Substitutions in a minibinder against a Bacteroidales two-component regulator propeller

The target is a two-component regulator propeller from Bacteroidales, possibly a single domain of the full protein, and the binder is a 73-residue minibinder. All structures and binding outcomes here are computed, and none has been measured.

Target sequence: MGEGLSQTSVMSIHQDILGRMWFGTREGITIYDGNNTIVYKPWANGENRGPMKVLYGNECDFIRSNREGDVFFRTDGALMRYDIRKQEFHIVRTNGVRTLSAYKGDIWSVVEDSLFTYDPKGDSLQFRAKTN

Starting binder sequence: PILYVLEVYLINPDDGSLELVIGEVSDELPSSFTYEGELLEIDVDPDKPINSIEVVSKDGDRLKVVVTPFEVN

Predicted structure:
């Protein structure tokens, strides 16, 4: 259901390493490069995925870049990565993501009760610490 | 080293549900954060394993602030 698709409901704003503006919304991501607008939409279960329907969730927020320029964001508790060179979206984690932050060039995330960093070699989260 | 995770949640006035609006990592104990342009100060007790503090913005938003230390390595 496309209820609440409002251009005024921007959750996150980020400028990537190529100078493009990223707008995270309740129903996807808009990228504006000064001339063209690209809109990526959530993938709906049971529907055919198109090239613009690649997002794991609906609401996209906490858009950040790592030192290599890849763009990370949280979407409905999942963590996704946009490979800036290949222009491709990847799922890094499907659920449990609480926080997403860029700190000293790395992506840090609290997942459930544990702190992780993104590891480019494995395209995965590496455990760093647990609470208590 | 110890890293601190600052989480700020907006408390829904209708049902008390929480929406995360700020998530940051720092190597320093947080003493403030900026919410919708307003600087809000917090008094984090370094002797507590987890701090949970409620503050109210100038516009009346109720915010739950959680600061969690992580011993990394």
């Amino acid at each position: 259901m496309g209820e609440g698709l409002s251009q005024t409901s921007v959750m996150s704003i980020h400028q990537d390493i190529l100078g493009r503006m990223w707008f995270g919304t309740r129903e996807g991501i808009t990228i504006y490069d000064g001339n063209n607008t690209i809109v990526y939409k959530p993938w709906a279960n049971g529907e055919n995925r198109g090239p613009m329907k690649v997002l794991y969730g609906n609401e996209c927020d906490f858009i950040r870049s790592n030192r290599e320029g890849d763009v990370f964001f949280r979407t409905d508790g999942a963590l996704m990565r946009y490979d800036i060179r290949k222009q491709e979206f990847h799922i890094v984690r499907t659920n449990g993501v609480r926080t997403l932050s860029a700190y000293k060039g790395d992506i840090w995330s609290v997942v459930e009760d544990s702190l992780f960093t993104y590891d480019p070699k494995g395209d995965s989260l590496q455990f760093r610490a647990k609470t208590n | 080293p110890i890293l601190y995770v600052l989480e700020v949640y907006l408390i829904n006035p209708d049902d008390g549900s929480l929406e995360l609006v700020i998530g940051e990592v720092s190597d320093e104990l947080p003493s403030s954060f900026t919410y919708e342009g307003e600087l809000l100060e917090i008094d984090v007790d370094p002797d507590k394993p987890i701090n949970s503090i409620e503050v109210v913005s100038k516009d009346g938003d109720r915010l739950k602030v959680v600061v969690t230390p992580f011993e990394v390595n």

The starting design meets the target mainly through three strands. On strand 1, L3 rests against target Y103 and W108, V5 against target V110, and E7 forms a salt bridge with target R98 while touching T99. On strand 2, L20 lies on target F62 and T99, E24 pairs with target R64 and hydrogen-bonds to S101, and V25 meets target Y103. In the following loop, D27 engages target Y103 and K104. On strand 6, F70 sits among target V110, S114, L115, A129, K130 and T131, flanked by binder T68 on target T131 and binder V72 on target R128. This design is the first template, meaning the best design so far, from which each variant is made.

The predicted interaction between the target and the V25K, D27I, F70Y, V72T variant suffers greatly. The substitutions put a charge where valine met target Y103, remove the acid that paired with target K104, and add hydroxyl groups at two packing positions on strand 6. The variant cannot be placed reliably on the target, so its contacts are unknown and no single change can be blamed. The template stays.

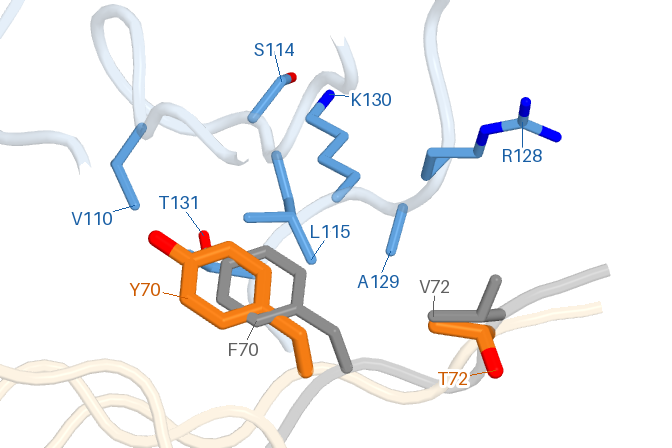
F70Y and V72T near target V110, L115, R128 and T131, with old side chains in gray, new ones in orange and target residues in blue. Only one of the repeated predictions is pictured each time, with dashes for its possible hydrogen bonds; some don't hold up in repeat predictions, and the text doesn't count them.

What F70L produces is much weaker predicted binding. Leucine still reaches target L115, A129 and T131, but gives up the ring's contacts with V110, S114 and K130. Binder E7 also loses its packing against target T99. Hydrophobic character alone seems insufficient here, probably because the smaller, branched side chain cannot cover the surface that phenylalanine does. F70 is kept.

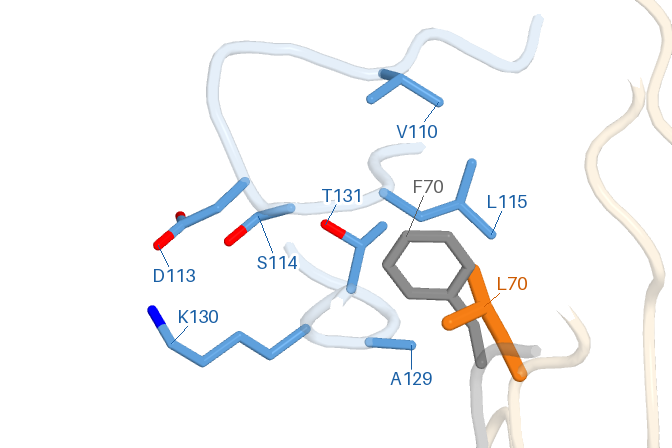
F70L among target V110, S114, L115, A129, K130 and T131.

The substitution set E7H, E19M, L20Y, E24R is predicted to underperform the template by a wide margin. It removes the acids that paired with target R98 and R64, placing a positive charge at position 24, and enlarges the side chain lying on target F62. Binder E19 had only grazed target M11. Lost charge complementarity is a plausible cause, though there is no dependable model of the complex to confirm it.

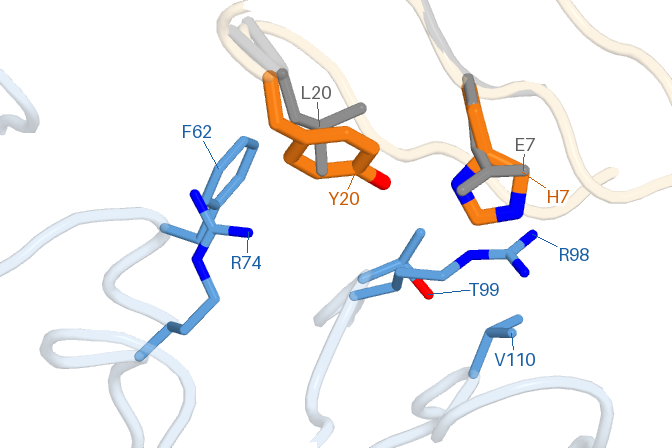
L20Y and E7H, laid onto the template's pose, near target F62, R74, R98 and T99.

For L20Y, I22R, G23W, E24T, the call is that predicted binding is sharply down. All four lie on strand 2, where L20 covers target F62 and T99, I22 brushes target F62, and E24 bonds to target R64 and S101. Binder G23 skims the target strand from T99 to S101, so tryptophan may be too bulky there. With the variant's position unresolved, that remains an inference.

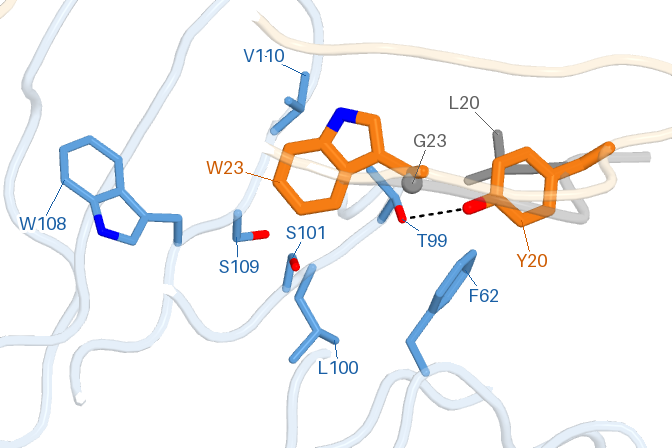
G23W and L20Y beside target F62, T99, S101 and W108.

With L3G, E7P, G23A and D27A, the design is likely a far poorer binder than the template. The side chains that met target W108, Y103, R98 and K104 are cut back or replaced, and proline introduces a residue without a backbone NH into strand 1. G23A adds a methyl group near target F62. No trustworthy bound arrangement emerges, and the four effects cannot be separated.

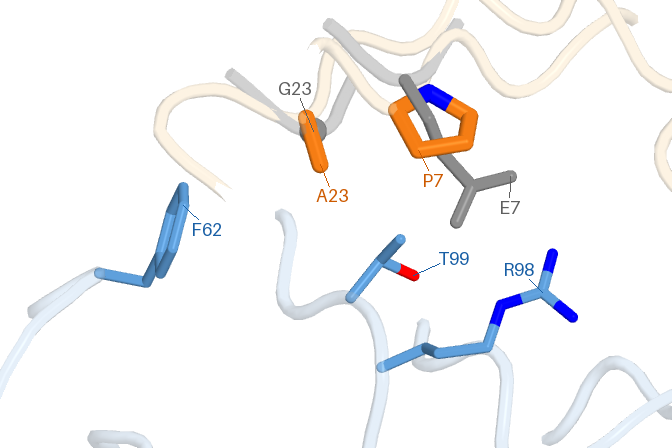
G23A and E7P, overlaid on the template's pose, with target F62, R98 and T99.

The modelled interaction with the L3A, E7N, E19D, G23Y variant suffers badly. Alanine offers less surface than the leucine that lay on target Y103 and W108, and asparagine lacks the charge that paired with target R98. On strand 2, a peripheral acid is shortened and a large ring replaces glycine. Lost contacts and crowding could both contribute, but where this variant would sit is uncertain.

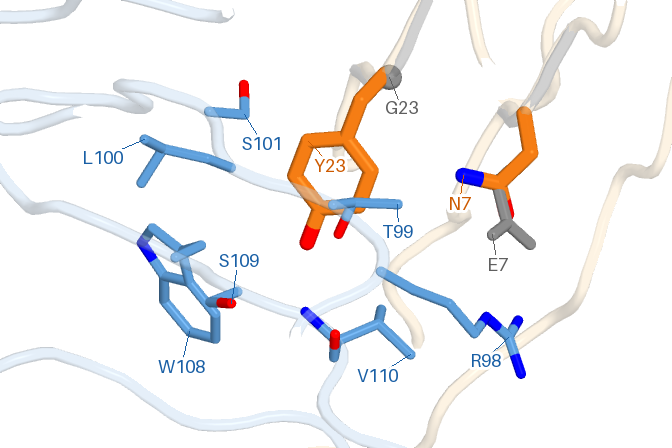
G23Y and E7N near target R98, T99, S101 and W108.

D27I on its own produces much weaker computed binding. The loop aspartate lay against target Y103, hydrogen-bonded to it and formed a salt bridge with target K104. Isoleucine can make neither polar interaction and only grazes the tyrosine, and binder L3 loses its packing on that ring too. The carboxylate appears to secure this edge of the interface, and its loss may account for much of the first variant's decline.

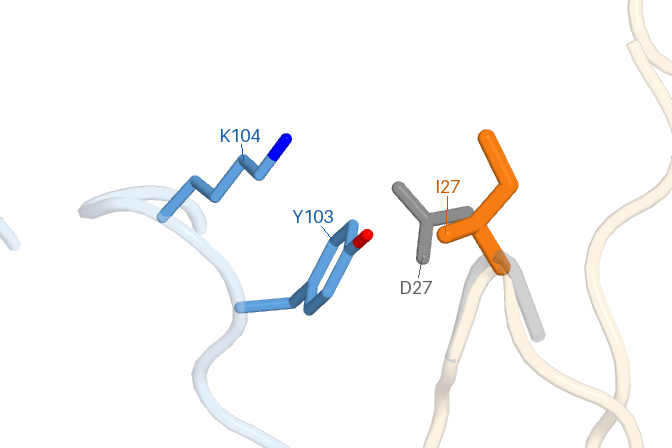
D27I next to target Y103 and K104.

The substitution V21K is predicted to outperform the template. Valine and lysine at this strand 2 position both make only glancing contact with target F62, so the contacts do not explain the gain. Lysine may suit the surroundings better if the position is exposed to solvent, but no new salt bridge with the target appears. K21 is carried forward in the new template.

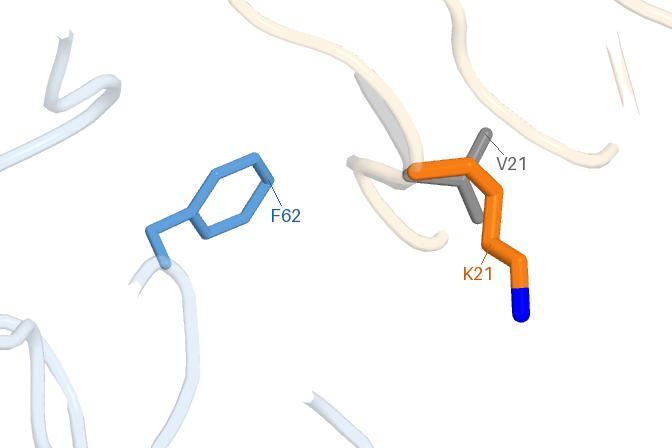
V21K beside target F62.

The call for V5L, E7Q, L20N, E71S is that predicted binding is down. L5 keeps target V110 and adds T131, Q7 loses the salt bridge to target R98, and N20 leaves target F62 to lie against R98 and T99. S71 drops a faint contact with target R128 and A129. Elsewhere, binder F70 trades target V110 and S114 for W108, binder I50 gains target N132, and the backbone hydrogen bond to target S101 moves from binder V25 to G23. The new contacts apparently do not repay those lost, and the template stays.

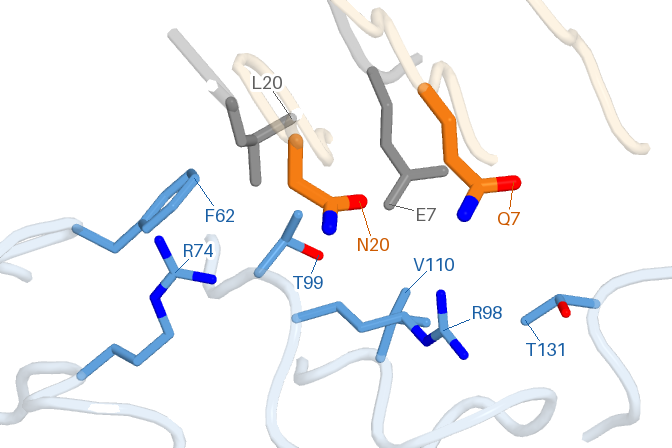
L20N and E7Q with target F62, R98, T99, V110 and T131.

With G23A, E28V, E54Y and P69R, the design is likely a better binder than the template. Where glycine only skimmed the surface, A23 nestles against target F62 and T99 and makes a backbone hydrogen bond to target S101. Binder V25 gives up its own bond to that serine, and binder V72 loses contact with target W108. V28 in a loop and Y54 on strand 5 make no lasting target contact, while R69 on strand 6 just reaches target T131. A methyl group filling a small gap is the most visible explanation, but it is not tested alone. All four substitutions join K21 in the template.

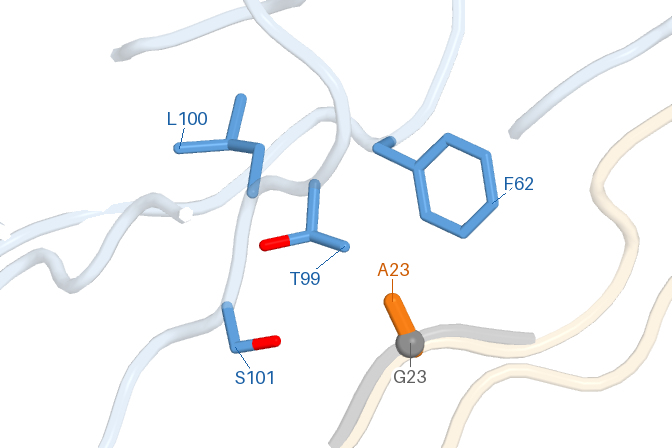
G23A against target F62, T99, L100 and S101.

The predicted interaction between the target and the K21V, A23G, P49N, R69K variant suffers. Returning to glycine removes the packing on target F62 and T99, and the backbone bond to target S101 passes back to binder V25. Positions 21, 49 and 69 touch the target only lightly before and after. Binder E19 gains a salt bridge with target R26 and binder D27 gains packing on target Y103, yet these do not compensate. Either reversion could contribute to the loss.

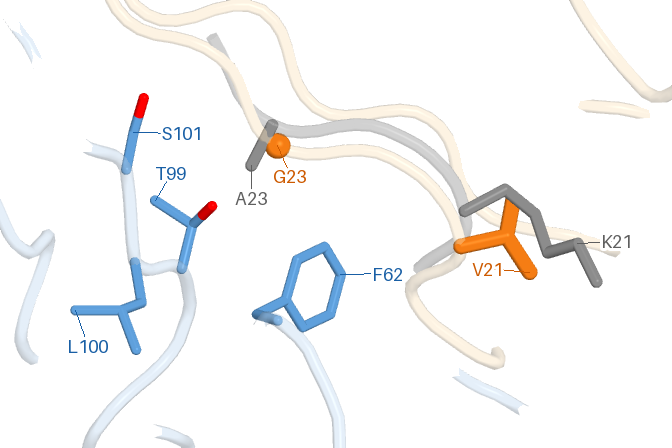
A23G and K21V near target F62, T99, L100 and S101.

What K21V alone produces is weaker predicted binding, in agreement with the earlier gain from lysine. Either side chain merely brushes target F62, but with valine present, binder A23 no longer packs against target T99. Position 21 may therefore act indirectly, through the way strand 2 settles on the target. The template keeps K21.

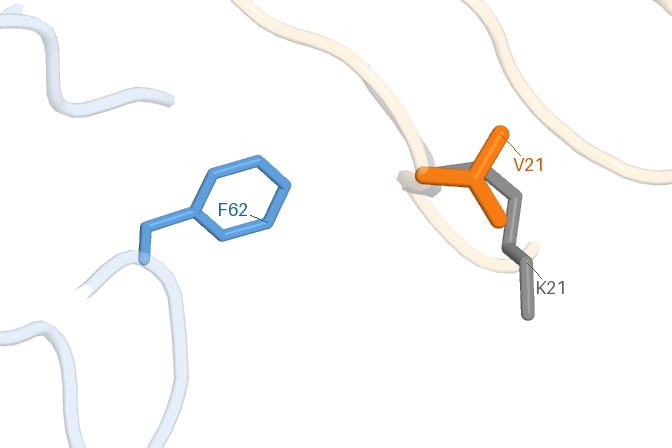
K21V beside target F62.

The substitution set E7Q, E24K, S26D, N73D falls far below the template in predicted binding. Q7 still lies on target T99 but loses both the packing and the salt bridge with target R98. At the binder's C-terminus, D73 loses the backbone hydrogen bond that asparagine made to target R128. Positions 24 and 26 remain in light contact with target S101 and Y103, respectively, although reversing the charge at 24 could be unfavorable on a face bearing several target arginines.

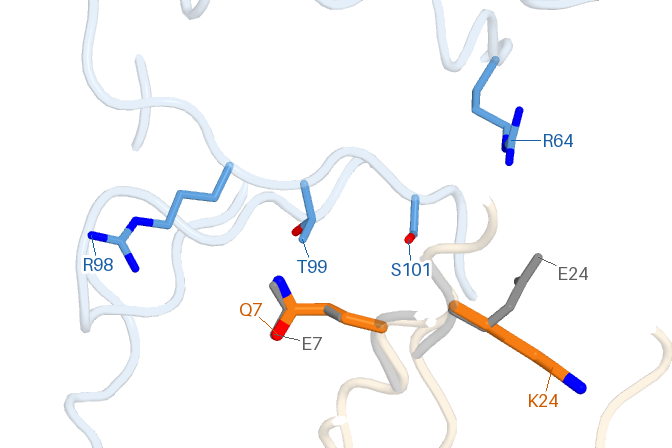
E7Q and E24K with target R64, R98, T99 and S101.

For Y9F, E19K, K21V, S31T, expected binding is down. K19 finds a salt bridge with target E59, but also brings its positive charge close to target R26, which may offset the benefit. F9 loses the tyrosine's faint contact with target R98, and loop position 31 stays clear of the interface. Since K21V is unfavorable by itself, this result says little about the other three substitutions.

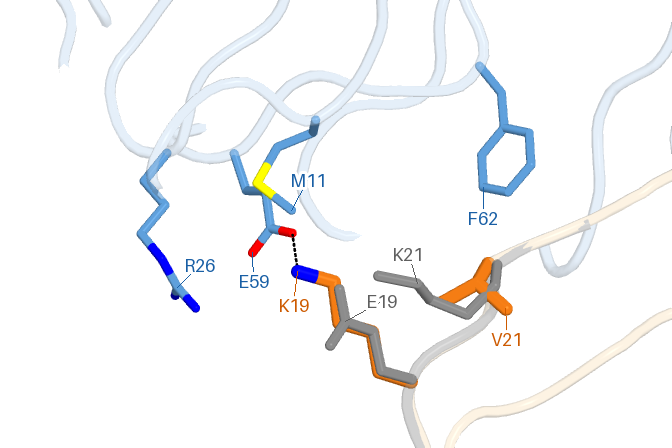
E19K and K21V near target M11, R26, E59 and F62.

E7P, L20W, T68S and F70P together likely make a much poorer binder than the template. Prolines replace both the acid paired with target R98 and the ring seated among target V110, L115 and their neighbors, and may also distort strands 1 and 6. Tryptophan adds bulk where leucine met target F62, while serine trims a marginal contact position. The modelling does not settle on a bound structure, so these explanations are tentative.

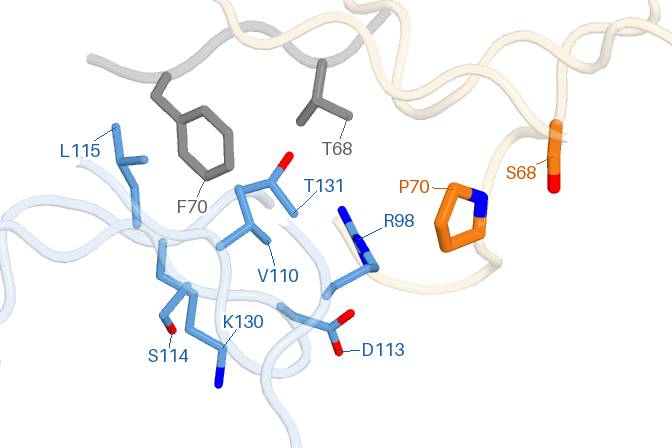
F70P and T68S, laid onto the template's pose, near target R98, V110, L115 and T131.

The computed interaction with the V5G, L20V, I22L, D27V variant suffers heavily. Glycine removes the side chain that met target V110, V20 shortens the one on target F62 and T99, and I22L reshapes a minor contact. V27 cannot make the aspartate's bonds to target Y103 and K104. The new contacts cannot be read with any certainty, but the D27I result suggests that losing this acid is part of the cost.

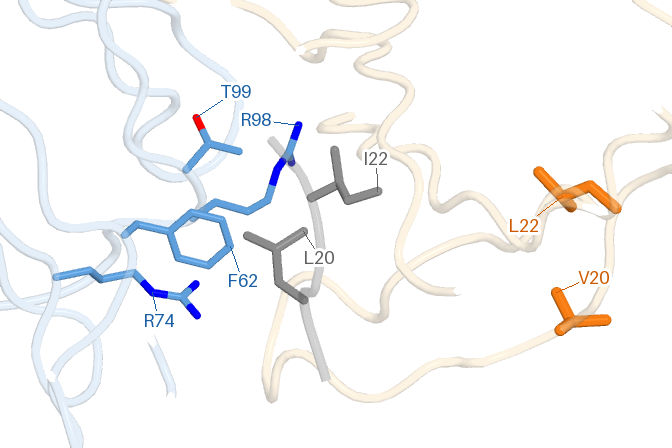
L20V and I22L, overlaid on the template's pose, with target F62, R74, R98 and T99.

L3K, I22V, I50F and T68A produce far weaker predicted binding. A charged side chain replaces the leucine lying on target Y103 and W108, and a larger ring replaces the strand 5 isoleucine against target T131. The other two changes shrink residues that scarcely reach the target. Disturbed hydrophobic packing is a reasonable guess, although the variant has no reliable placement from which to judge it.

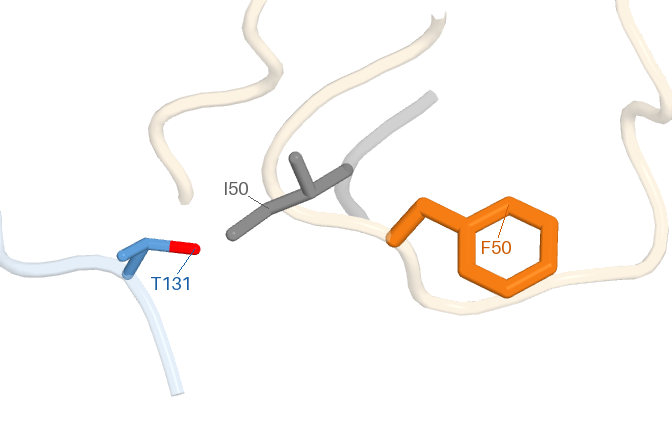
I50F, laid onto the template's pose, beside target T131.

The single substitution E7S is predicted to underperform the template. Glutamate extends from strand 1 to lie against target R98 and T99 and pair with the arginine. Serine is short and neutral, and retains only a light touch on the threonine. Because reach and charge disappear together, this variant cannot show which matters more.

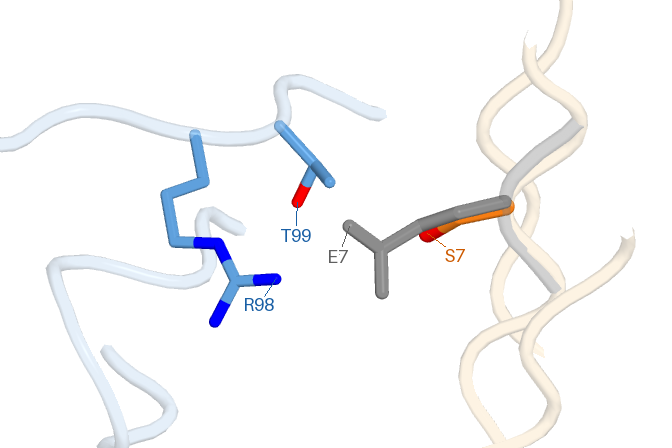
E7S next to target R98 and T99.

The call for E7Q is that predicted binding is down. Glutamine has nearly the shape of glutamate and keeps the packing on target T99, yet it no longer engages target R98. Taken with E7S, this points to the negative charge as the useful feature. The decline is smaller than when E7Q came with E24K, S26D and N73D, so those substitutions probably added a cost as a group.

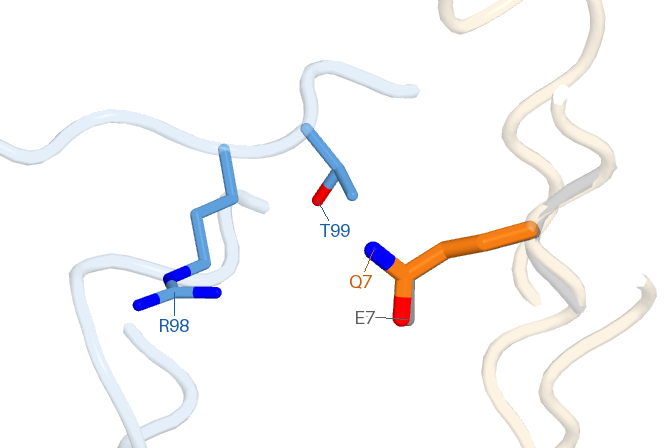
E7Q next to target R98 and T99.

The best design overall carries V21K, G23A, E28V, E54Y and P69R. It is predicted to bind far better than the starting design, and its interface is modelled with confidence.

Final binder sequence: PILYVLEVYLINPDDGSLELKIAEVSDVLPSSFTYEGELLEIDVDPDKPINSIYVVSKDGDRLKVVVTRFEVN

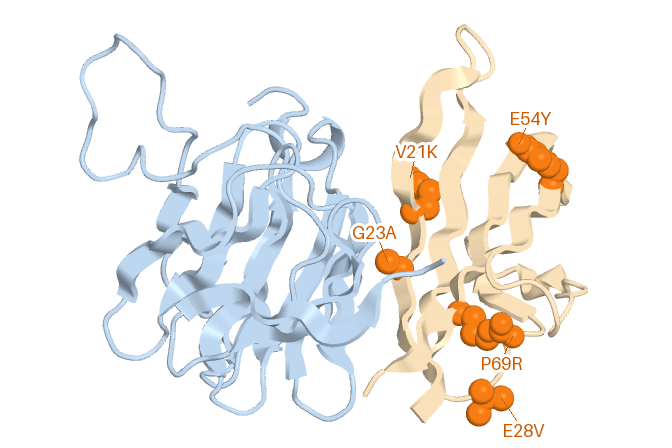
The whole final complex, with the target in pale blue, the binder in pale orange and side chains that differ from the start as orange spheres.

Against this target, the predictions favor well-fitted hydrophobic side chains together with acids that meet the target's basic residues. Single substitutions give the firmest evidence. Binder position 70 does better with phenylalanine than leucine in the patch around target V110, L115 and T131. Position 27 favors aspartate for target Y103 and K104, and position 7 favors glutamate for target R98. Lysine is preferred over valine at position 21, for reasons its own contacts leave unclear.

Evidence for the remaining positions comes from grouped substitutions and is less certain. The favored design has L3 and V25 on target Y103 and W108, V5 on target V110, L20 on target F62 and T99, I50 on target T131, and V72 and the backbone of N73 on target R128. A small alanine at binder position 23 fits against target F62 and T99 while its backbone bonds to target S101. The predictions argue against neutralizing the acids at 7 and 27 or shrinking the ring at 70 and, more tentatively, against large aromatics at 20 or 23, prolines in place of the strand contacts at 7 and 70, and charged or very small residues in place of the hydrophobic contacts.